The target is the probable endolytic peptidoglycan transglycosylase RlpA from a Verrucomicrobiae bacterium.

Target sequence: MTEKWYALTGLAALAFLGVSCQSTSLTNSDFYEPARSSHGETQHGSASWYSVRTNGRRTASGVPLSDHEYTAAHRSLPFGTLVKVTNQRNGRSQIVRITDRGPYIRGRIIDVSKKTADELDMVRSGVIPVEIEVLRAPNQA

Starting minibinder sequence: SEEEKIMKARRLFFRLMAALGTPDLFKEVKEKFKKFLEKIEDEEERRRVFLRGAQIFMEEADDRYEEVALKLVQKMNRELLQ

Predicted structure:
Amino acid sequence: MTEKWYALTGLAALAFLGVSCQSTSLTNSDFYEPARSSHGETQHGSASWYSVRTNGRRTASGVPLSDHEYTAAHRSLPFGTLVKVTNQRNGRSQIVRITDRGPYIRGRIIDVSKKTADELDMVRSGVIPVEIEVLRAPNQA
Amino acid sequence: SEEEKIMKARRLFFRLMAALGTPDLFKEVKEKFKKFLEKIEDEEERRRVFLRGAQIFMEEADDRYEEVALKLVQKMNRELLQ
């Protein structure tokens, strides 16, 4: 499965059509440029969490959202990327797979699954400072 | 309350933005947003909820996506309030 083309070329193709036709839903993605960090690079920002109840099961990758899996949403990392998320307040961490897009709130760099939020002890607080580190991109040999 | 409705509209805008690259998901979220707005019987309240939710969404969206956020709001204004 070629997630790279989906993240980059698929969005561009939809944006190229650029019409408000019901079958072609978007023009805005031709201004989308994936943020790329160096492999192994860390990022700092805030994280929140989401659940099947608040989001439904549909994700941008097509992998269903589950409250029992370690997954997350990220603006631009390829689907399938493994990321270590560390709660900077308590030092707890978890490895998650990127399966979804967003968040787009200023300062928010990742939204984690409910299960991940439980592990990071962040469910009650809702939003926490995190460090994330890319561990493995999809298709890495 | 009206504030709760405003925050739900804000959330739906962010969900639409996250679905920009996934047409079937975007359409599904747009339909949910449309149905949510239709449940607000008072036309003036509906417009306030949409507008205030859009304002918060645009204020909170990362600066790198300011143009995308604005275009999304304009598109939804045309498609959901007409």

All structures and binding effects described here are computed predictions, and none has been measured.

The first mutant pairs P23→L with A61→I and is computed to be strongly unfavorable against the starting design, our initial reference. Binder P23, in helix 2, has no steady target contact, while A61, in the loop after helix 3, hydrogen bonds through its backbone to target R106. The mutant has no reliable pose, so there are no new contacts to read, and the blame cannot be divided between the swaps.

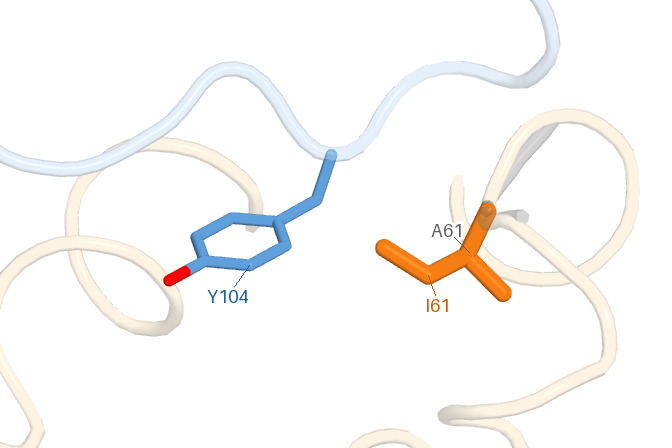
A61→I overlaid on the reference pose near target Y104, with the old side chain gray, the new one orange and target residues blue. These views use one predicted model apiece and draw its polar contacts as dashes; some don't hold up in repeat predictions, and the text doesn't count them.

P23→Y, on its own, is also computed to be strongly unfavorable. The binder again fails to settle in a credible position, although the proline had no stable contact to lose. Since leucine and tyrosine here both accompany that failure, I suspect proline helps shape the start of helix 2, next to binder T22, which hydrogen bonds to the backbone of target A60.

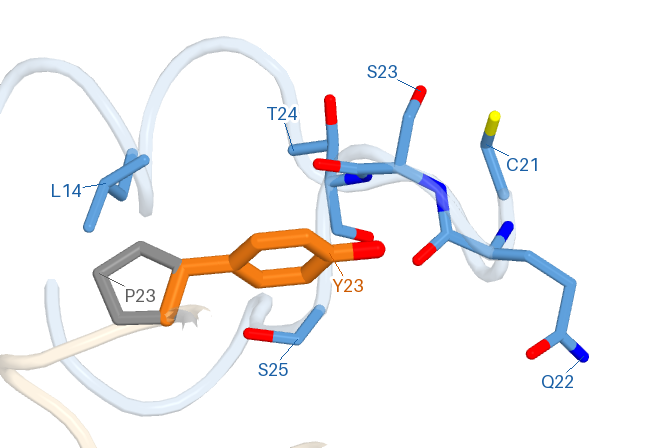
P23→Y overlaid on the reference pose, with target L14 and C21 through S25.

Combining R11→K and D63→Q gives a large unfavorable change in predicted binding. Binder R11, in helix 1, only grazes target T54, but the loop residue D63 forms a salt bridge with target R106. Glutamine cannot supply that negative charge, which makes it the likelier culprit. Still, the swaps come together and leave no dependable pose to inspect.

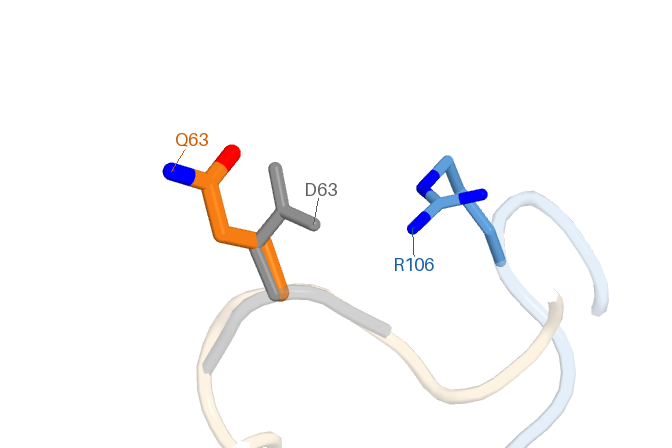
D63→Q overlaid on the reference pose beside target R106.

V73→I, in binder helix 4, is computed to be favorable and becomes the reference. Neither valine nor the slightly longer isoleucine holds a steady contact with the target here. The pose shifts, but the contacts do not explain the gain.

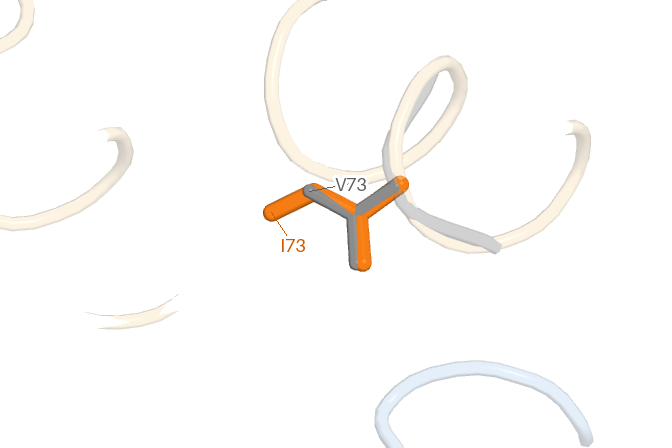
V73→I with the old binder overlaid on the new pose, and no target residue near enough to draw.

The mutant carrying L25→Q and L51→W comes out unfavorable in the calculation. In binder helix 2, L25 rests against target R58 and T59, and glutamine gives up both contacts. In helix 3, L51 has no steady partner, whereas the tryptophan lies against target K84, S93, Q94 and I95 in a different pose. Either swap could drive the rearrangement, and the new contacts evidently do not make up for what is lost.

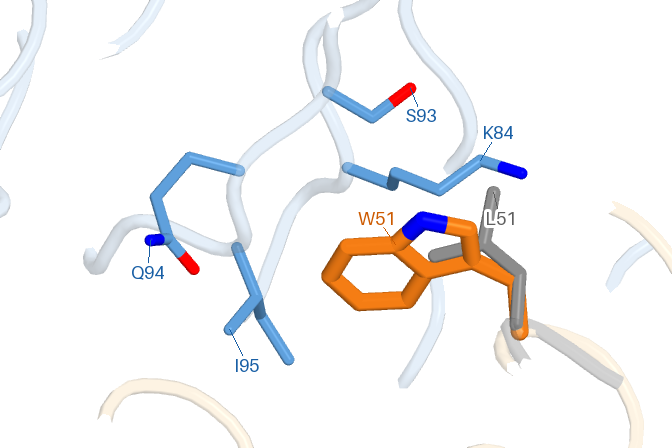
L51→W with the old binder overlaid on the new pose, among target K84, S93, Q94 and I95.

A61→V is computed to be neutral, so the reference stands. The backbone hydrogen bond to target R106 survives, as it can when the side chain takes no part in it. As the pose shifts, binder Y65 picks up packing and a hydrogen bond with target E33, and binder L72 reaches target L26, all without net benefit. The loop can evidently accommodate a small branched residue.

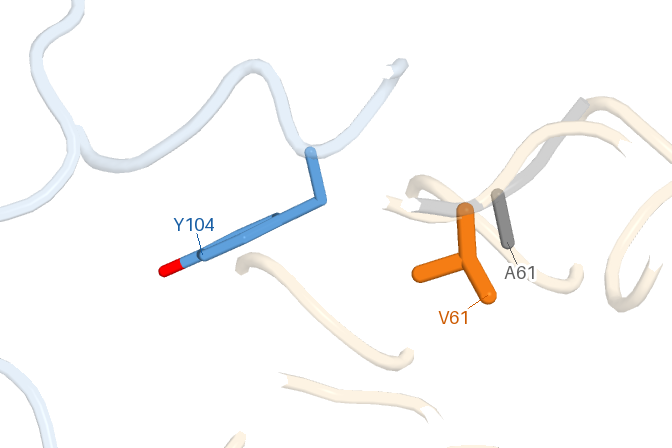
A61→V next to target Y104.

Together, F14→M and V68→F are computed to be unfavorable. Binder F14, in helix 1, lies across target Y104 and I105, and methionine keeps only I105. In helix 4, V68 sits against target F31, but the larger phenylalanine finds no steady partner in the shifted pose. Both positions lose contact with an aromatic ring, so either may contribute.

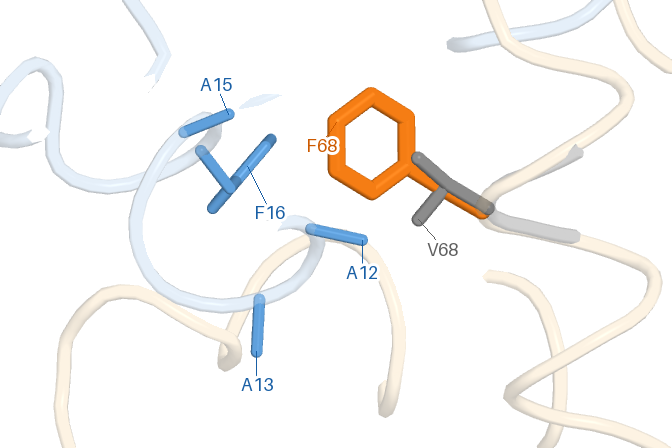
V68→F with the old binder overlaid on the new pose, near target A12, A13, A15 and F16.

For L25→S, the computed effect is strongly unfavorable. The leucine's packing against target R58 and T59 gives way to a complex with no trustworthy pose. Serine is short and polar, and probably cannot cover the nonpolar parts of those side chains. Along with the lost contacts of the earlier glutamine, this argues for a substantial hydrophobic residue at binder position 25.

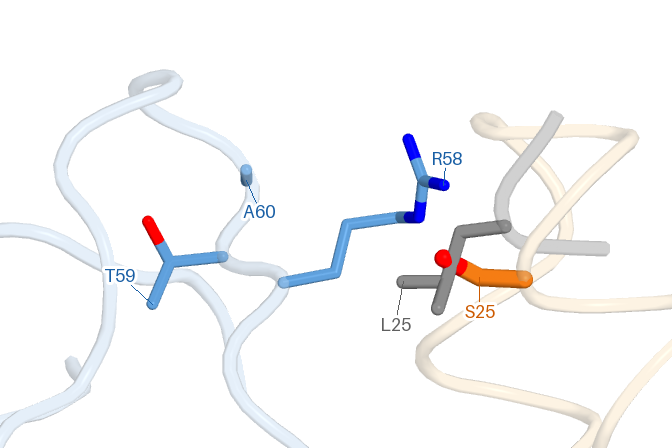
L25→S beside target R58, T59 and A60.

A18→S with A61→V is computed to be favorable, and both swaps enter the reference. In binder helix 1, A18 already touches target R101, and serine keeps that contact while adding a hydrogen bond to the R101 backbone. V61 retains its backbone bond to target R106 and, with a shift in pose, now leans on target Y104. Because A61→V alone was neutral on the same background, the gain probably comes from serine, a small residue able to reach a nearby backbone group, or from the two acting together.

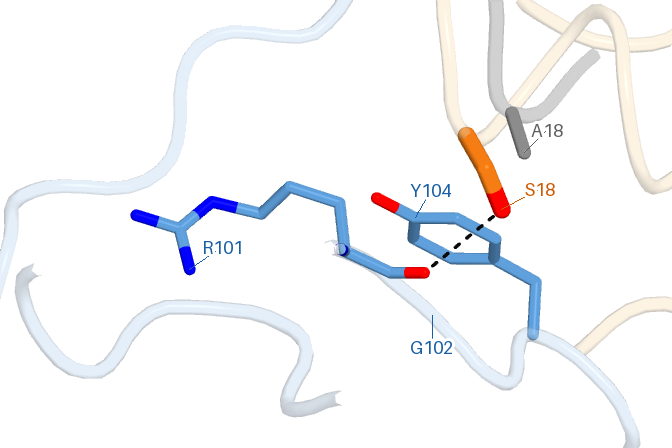
A18→S with target R101, G102 and Y104.

The prediction for N77→L, in binder helix 4, is favorable, and it too is carried forward. Asparagine just brushes target G18, and leucine just brushes target L11. Elsewhere, binder S18 and E28 lose their packing against target R101 and R58, respectively. These contacts do not account for the improvement, though leucine's greater preference for helices may play a part.

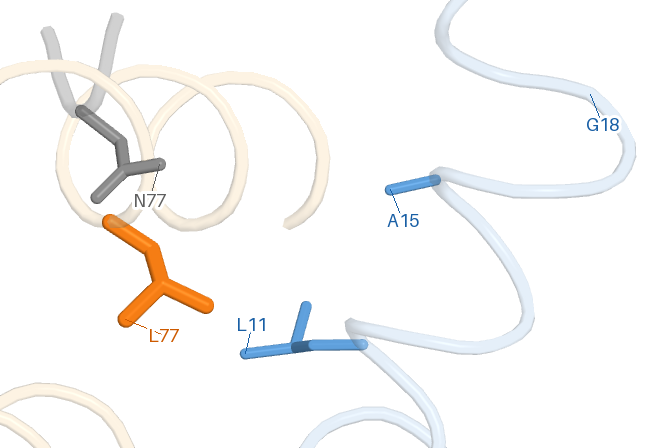
N77→L near target L11, A15 and G18.

T22→N is computed to make no real difference and is not kept. In the loop between binder helices 1 and 2, threonine both touches target A60 and hydrogen bonds to its backbone. Asparagine keeps the bond without the packing, which suggests that this packing is dispensable.

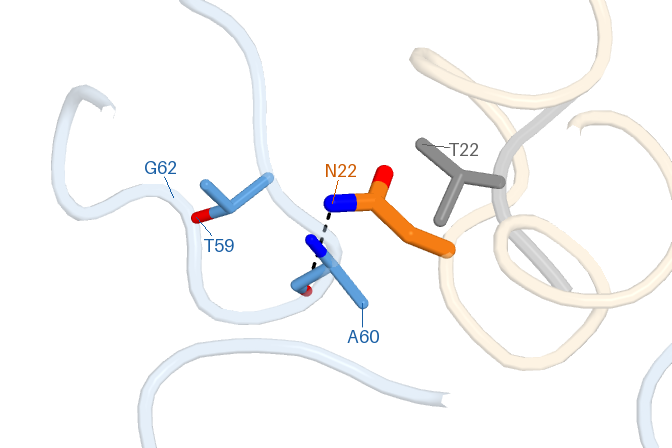
T22→N beside target T59, A60 and G62.

Another mutant, L70→I, is likewise neutral in the prediction and leaves the reference as it is. This helix 4 leucine makes only glancing contact with target L11 and L14, and isoleucine makes none that lasts. There seems to be little to lose here.

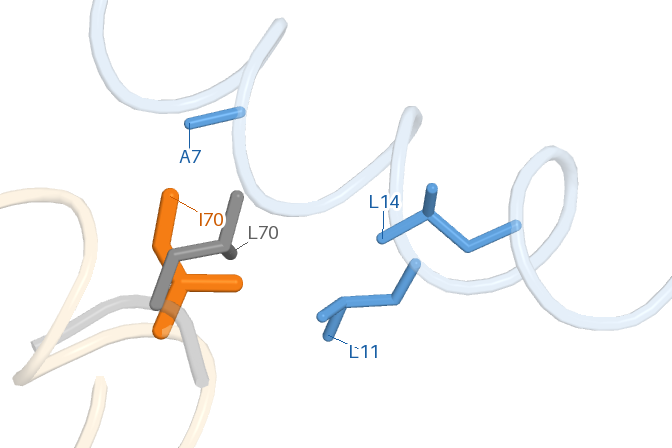
L70→I near target A7, L11 and L14.

Trimming binder helix 1 with F14→A is computed to be unfavorable. Alanine reaches neither target Y104 nor I105, and although the pose shifts and binder E60 comes to rest on I105, that does not compensate. This single swap supports what the methionine mutant could only suggest: the loop seems to need a broad hydrophobic side chain spanning both residues.

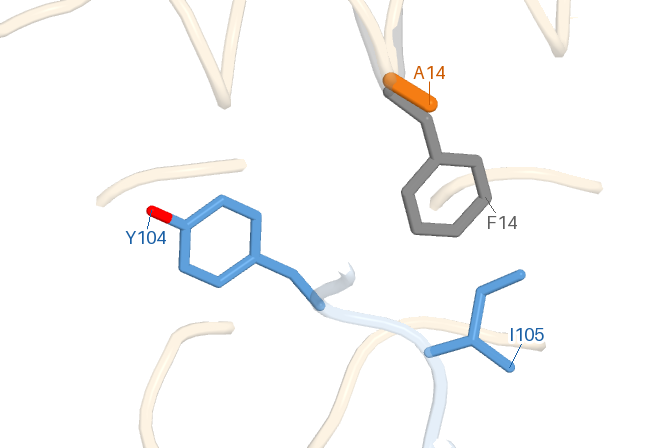
F14→A facing target Y104 and I105.

When M17→V is paired with Y65→M, the computed result is unfavorable. Valine in helix 1 still touches target Y104, as M17 does. In the loop before helix 4, Y65 contacts target R75 and Y104 and hydrogen bonds to target E33; methionine keeps Y104 and adds target F31, but loses the other two. Binder S18 also trades its bond to target R101 for packing on Y104, while binder E28 regains packing on target R58. Losing the tyrosine's ring and hydroxyl is a plausible cause, though neither swap is tested alone.

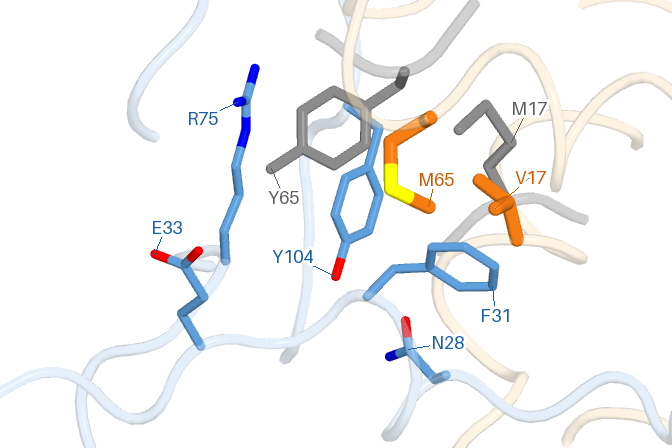
Y65→M and M17→V with target N28, F31, E33, R75 and Y104.

Q74→K proves favorable in the calculation and joins the reference. In binder helix 4, glutamine lies against target V19, whereas lysine lies against target L14, and binder S18 recovers its packing on target R101. No salt bridge appears, so any direct benefit may come from lysine's long aliphatic stem more than from its charge.

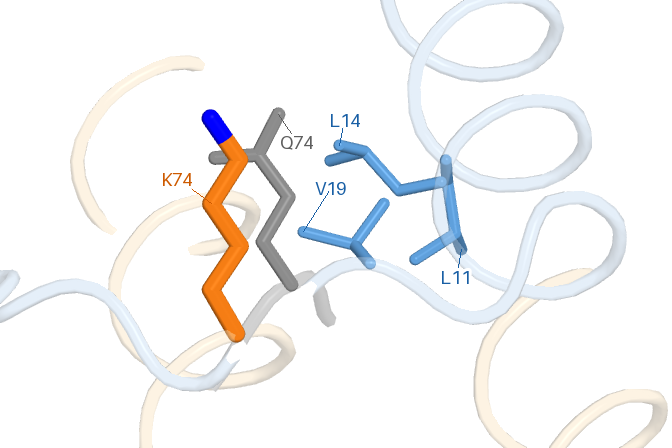
Q74→K among target L11, L14 and V19.

The triple mutant M7→A, F57→M and L70→E is computed to be favorable, and all three swaps are retained. Binder positions 7, in helix 1, and 57, in helix 3, have no steady target contact before or after. L70 by now rests on target L11, and glutamate lets go of it. The pose shifts and binder E28 packs against target R58 again, which may help, but the contacts offer no clear explanation and no single swap can take the credit.

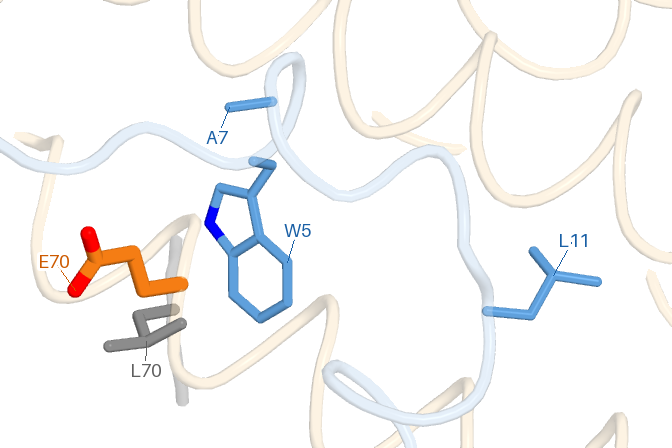
L70→E near target W5, A7 and L11.

With Q55→R, predicted binding is essentially unchanged, and the swap is dropped. The glutamine in binder helix 3 only skims target Y6, and arginine finds no lasting partner as the pose shifts. The added charge seems to have nothing to act on.

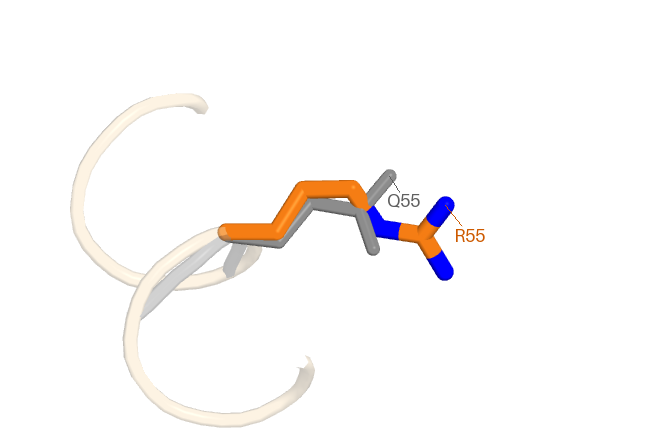
Q55→R with the old binder overlaid on the new pose, and no target residue near enough to draw.

L20→I is computed to be neutral and is not adopted. Leucine in binder helix 1 nestles against target L26 and F31, and isoleucine keeps both while adding target T27. The pose shifts, and binder S18 loses its hydrogen bond to the backbone of target R101. The gain and loss may offset each other, and either hydrophobic shape appears acceptable here.

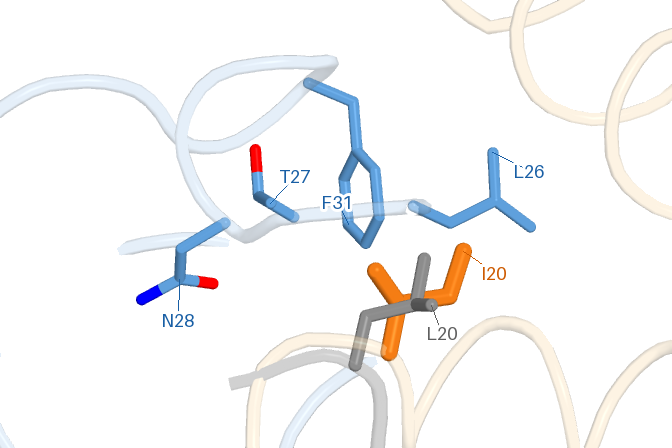
L20→I with target L26, T27, N28 and F31.

The best design is therefore the reference reached with the triple mutant, carrying M7→A, A18→S, F57→M, A61→V, L70→E, V73→I, Q74→K and N77→L. Its predicted binding is far more favorable than that of the starting design, and its interface is modelled with confidence.

Final minibinder sequence: SEEEKIAKARRLFFRLMSALGTPDLFKEVKEKFKKFLEKIEDEEERRRVFLRGAQIMMEEVDDRYEEVAEKLIKKMLRELLQ

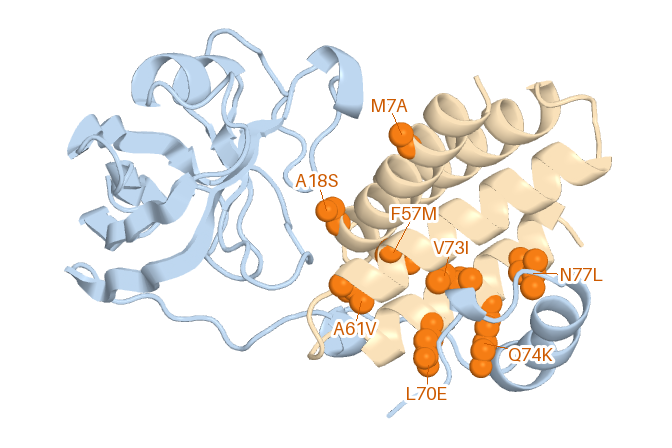
The final complex, with the target pale blue, the binder pale orange and the side chains that differ from the start as orange spheres.

The predictions favor a binder that holds the target's Y104–R106 loop with both hydrophobic side chains and backbone hydrogen bonds. Binder F14 covers target Y104 and I105, with M17, V61 and Y65 also gathered around Y104, so a large aromatic is preferred at 14 and, less certainly, at 65. The backbone of binder E59 through V61 bonds to target R106, and that of D62 to target Y104. Acidic side chains meet the target's arginines: binder D62 pairs with R75, D63 with R106 and E28 with R58. Binder R15 adds a salt bridge to target D100, while R64 sits near the like charge of target R75, though none of these charges is tested alone.

Around that core, the models favor leucine at binder position 25 against target R58 and T59, a small hydrogen-bonding residue at 18 by the backbone of target R101, and threonine or asparagine at 22 for the backbone of target A60. Leucine or isoleucine suits binder position 20 against target L26 and F31, with V68 also resting on F31. Isoleucine at 73, lysine at 74 and leucine at 77 each improve the prediction, but helix 4's partners near the target's N-terminus vary between models, ending with I73 and K74 on target W5 and K74 also on target C21, so those contacts are a weaker guide. The changes to avoid are shrinking binder F14, making L25 polar and putting a bulky residue in place of P23. Neutralizing D63, enlarging V68 and replacing Y65 also call for caution, although each is seen only alongside another swap.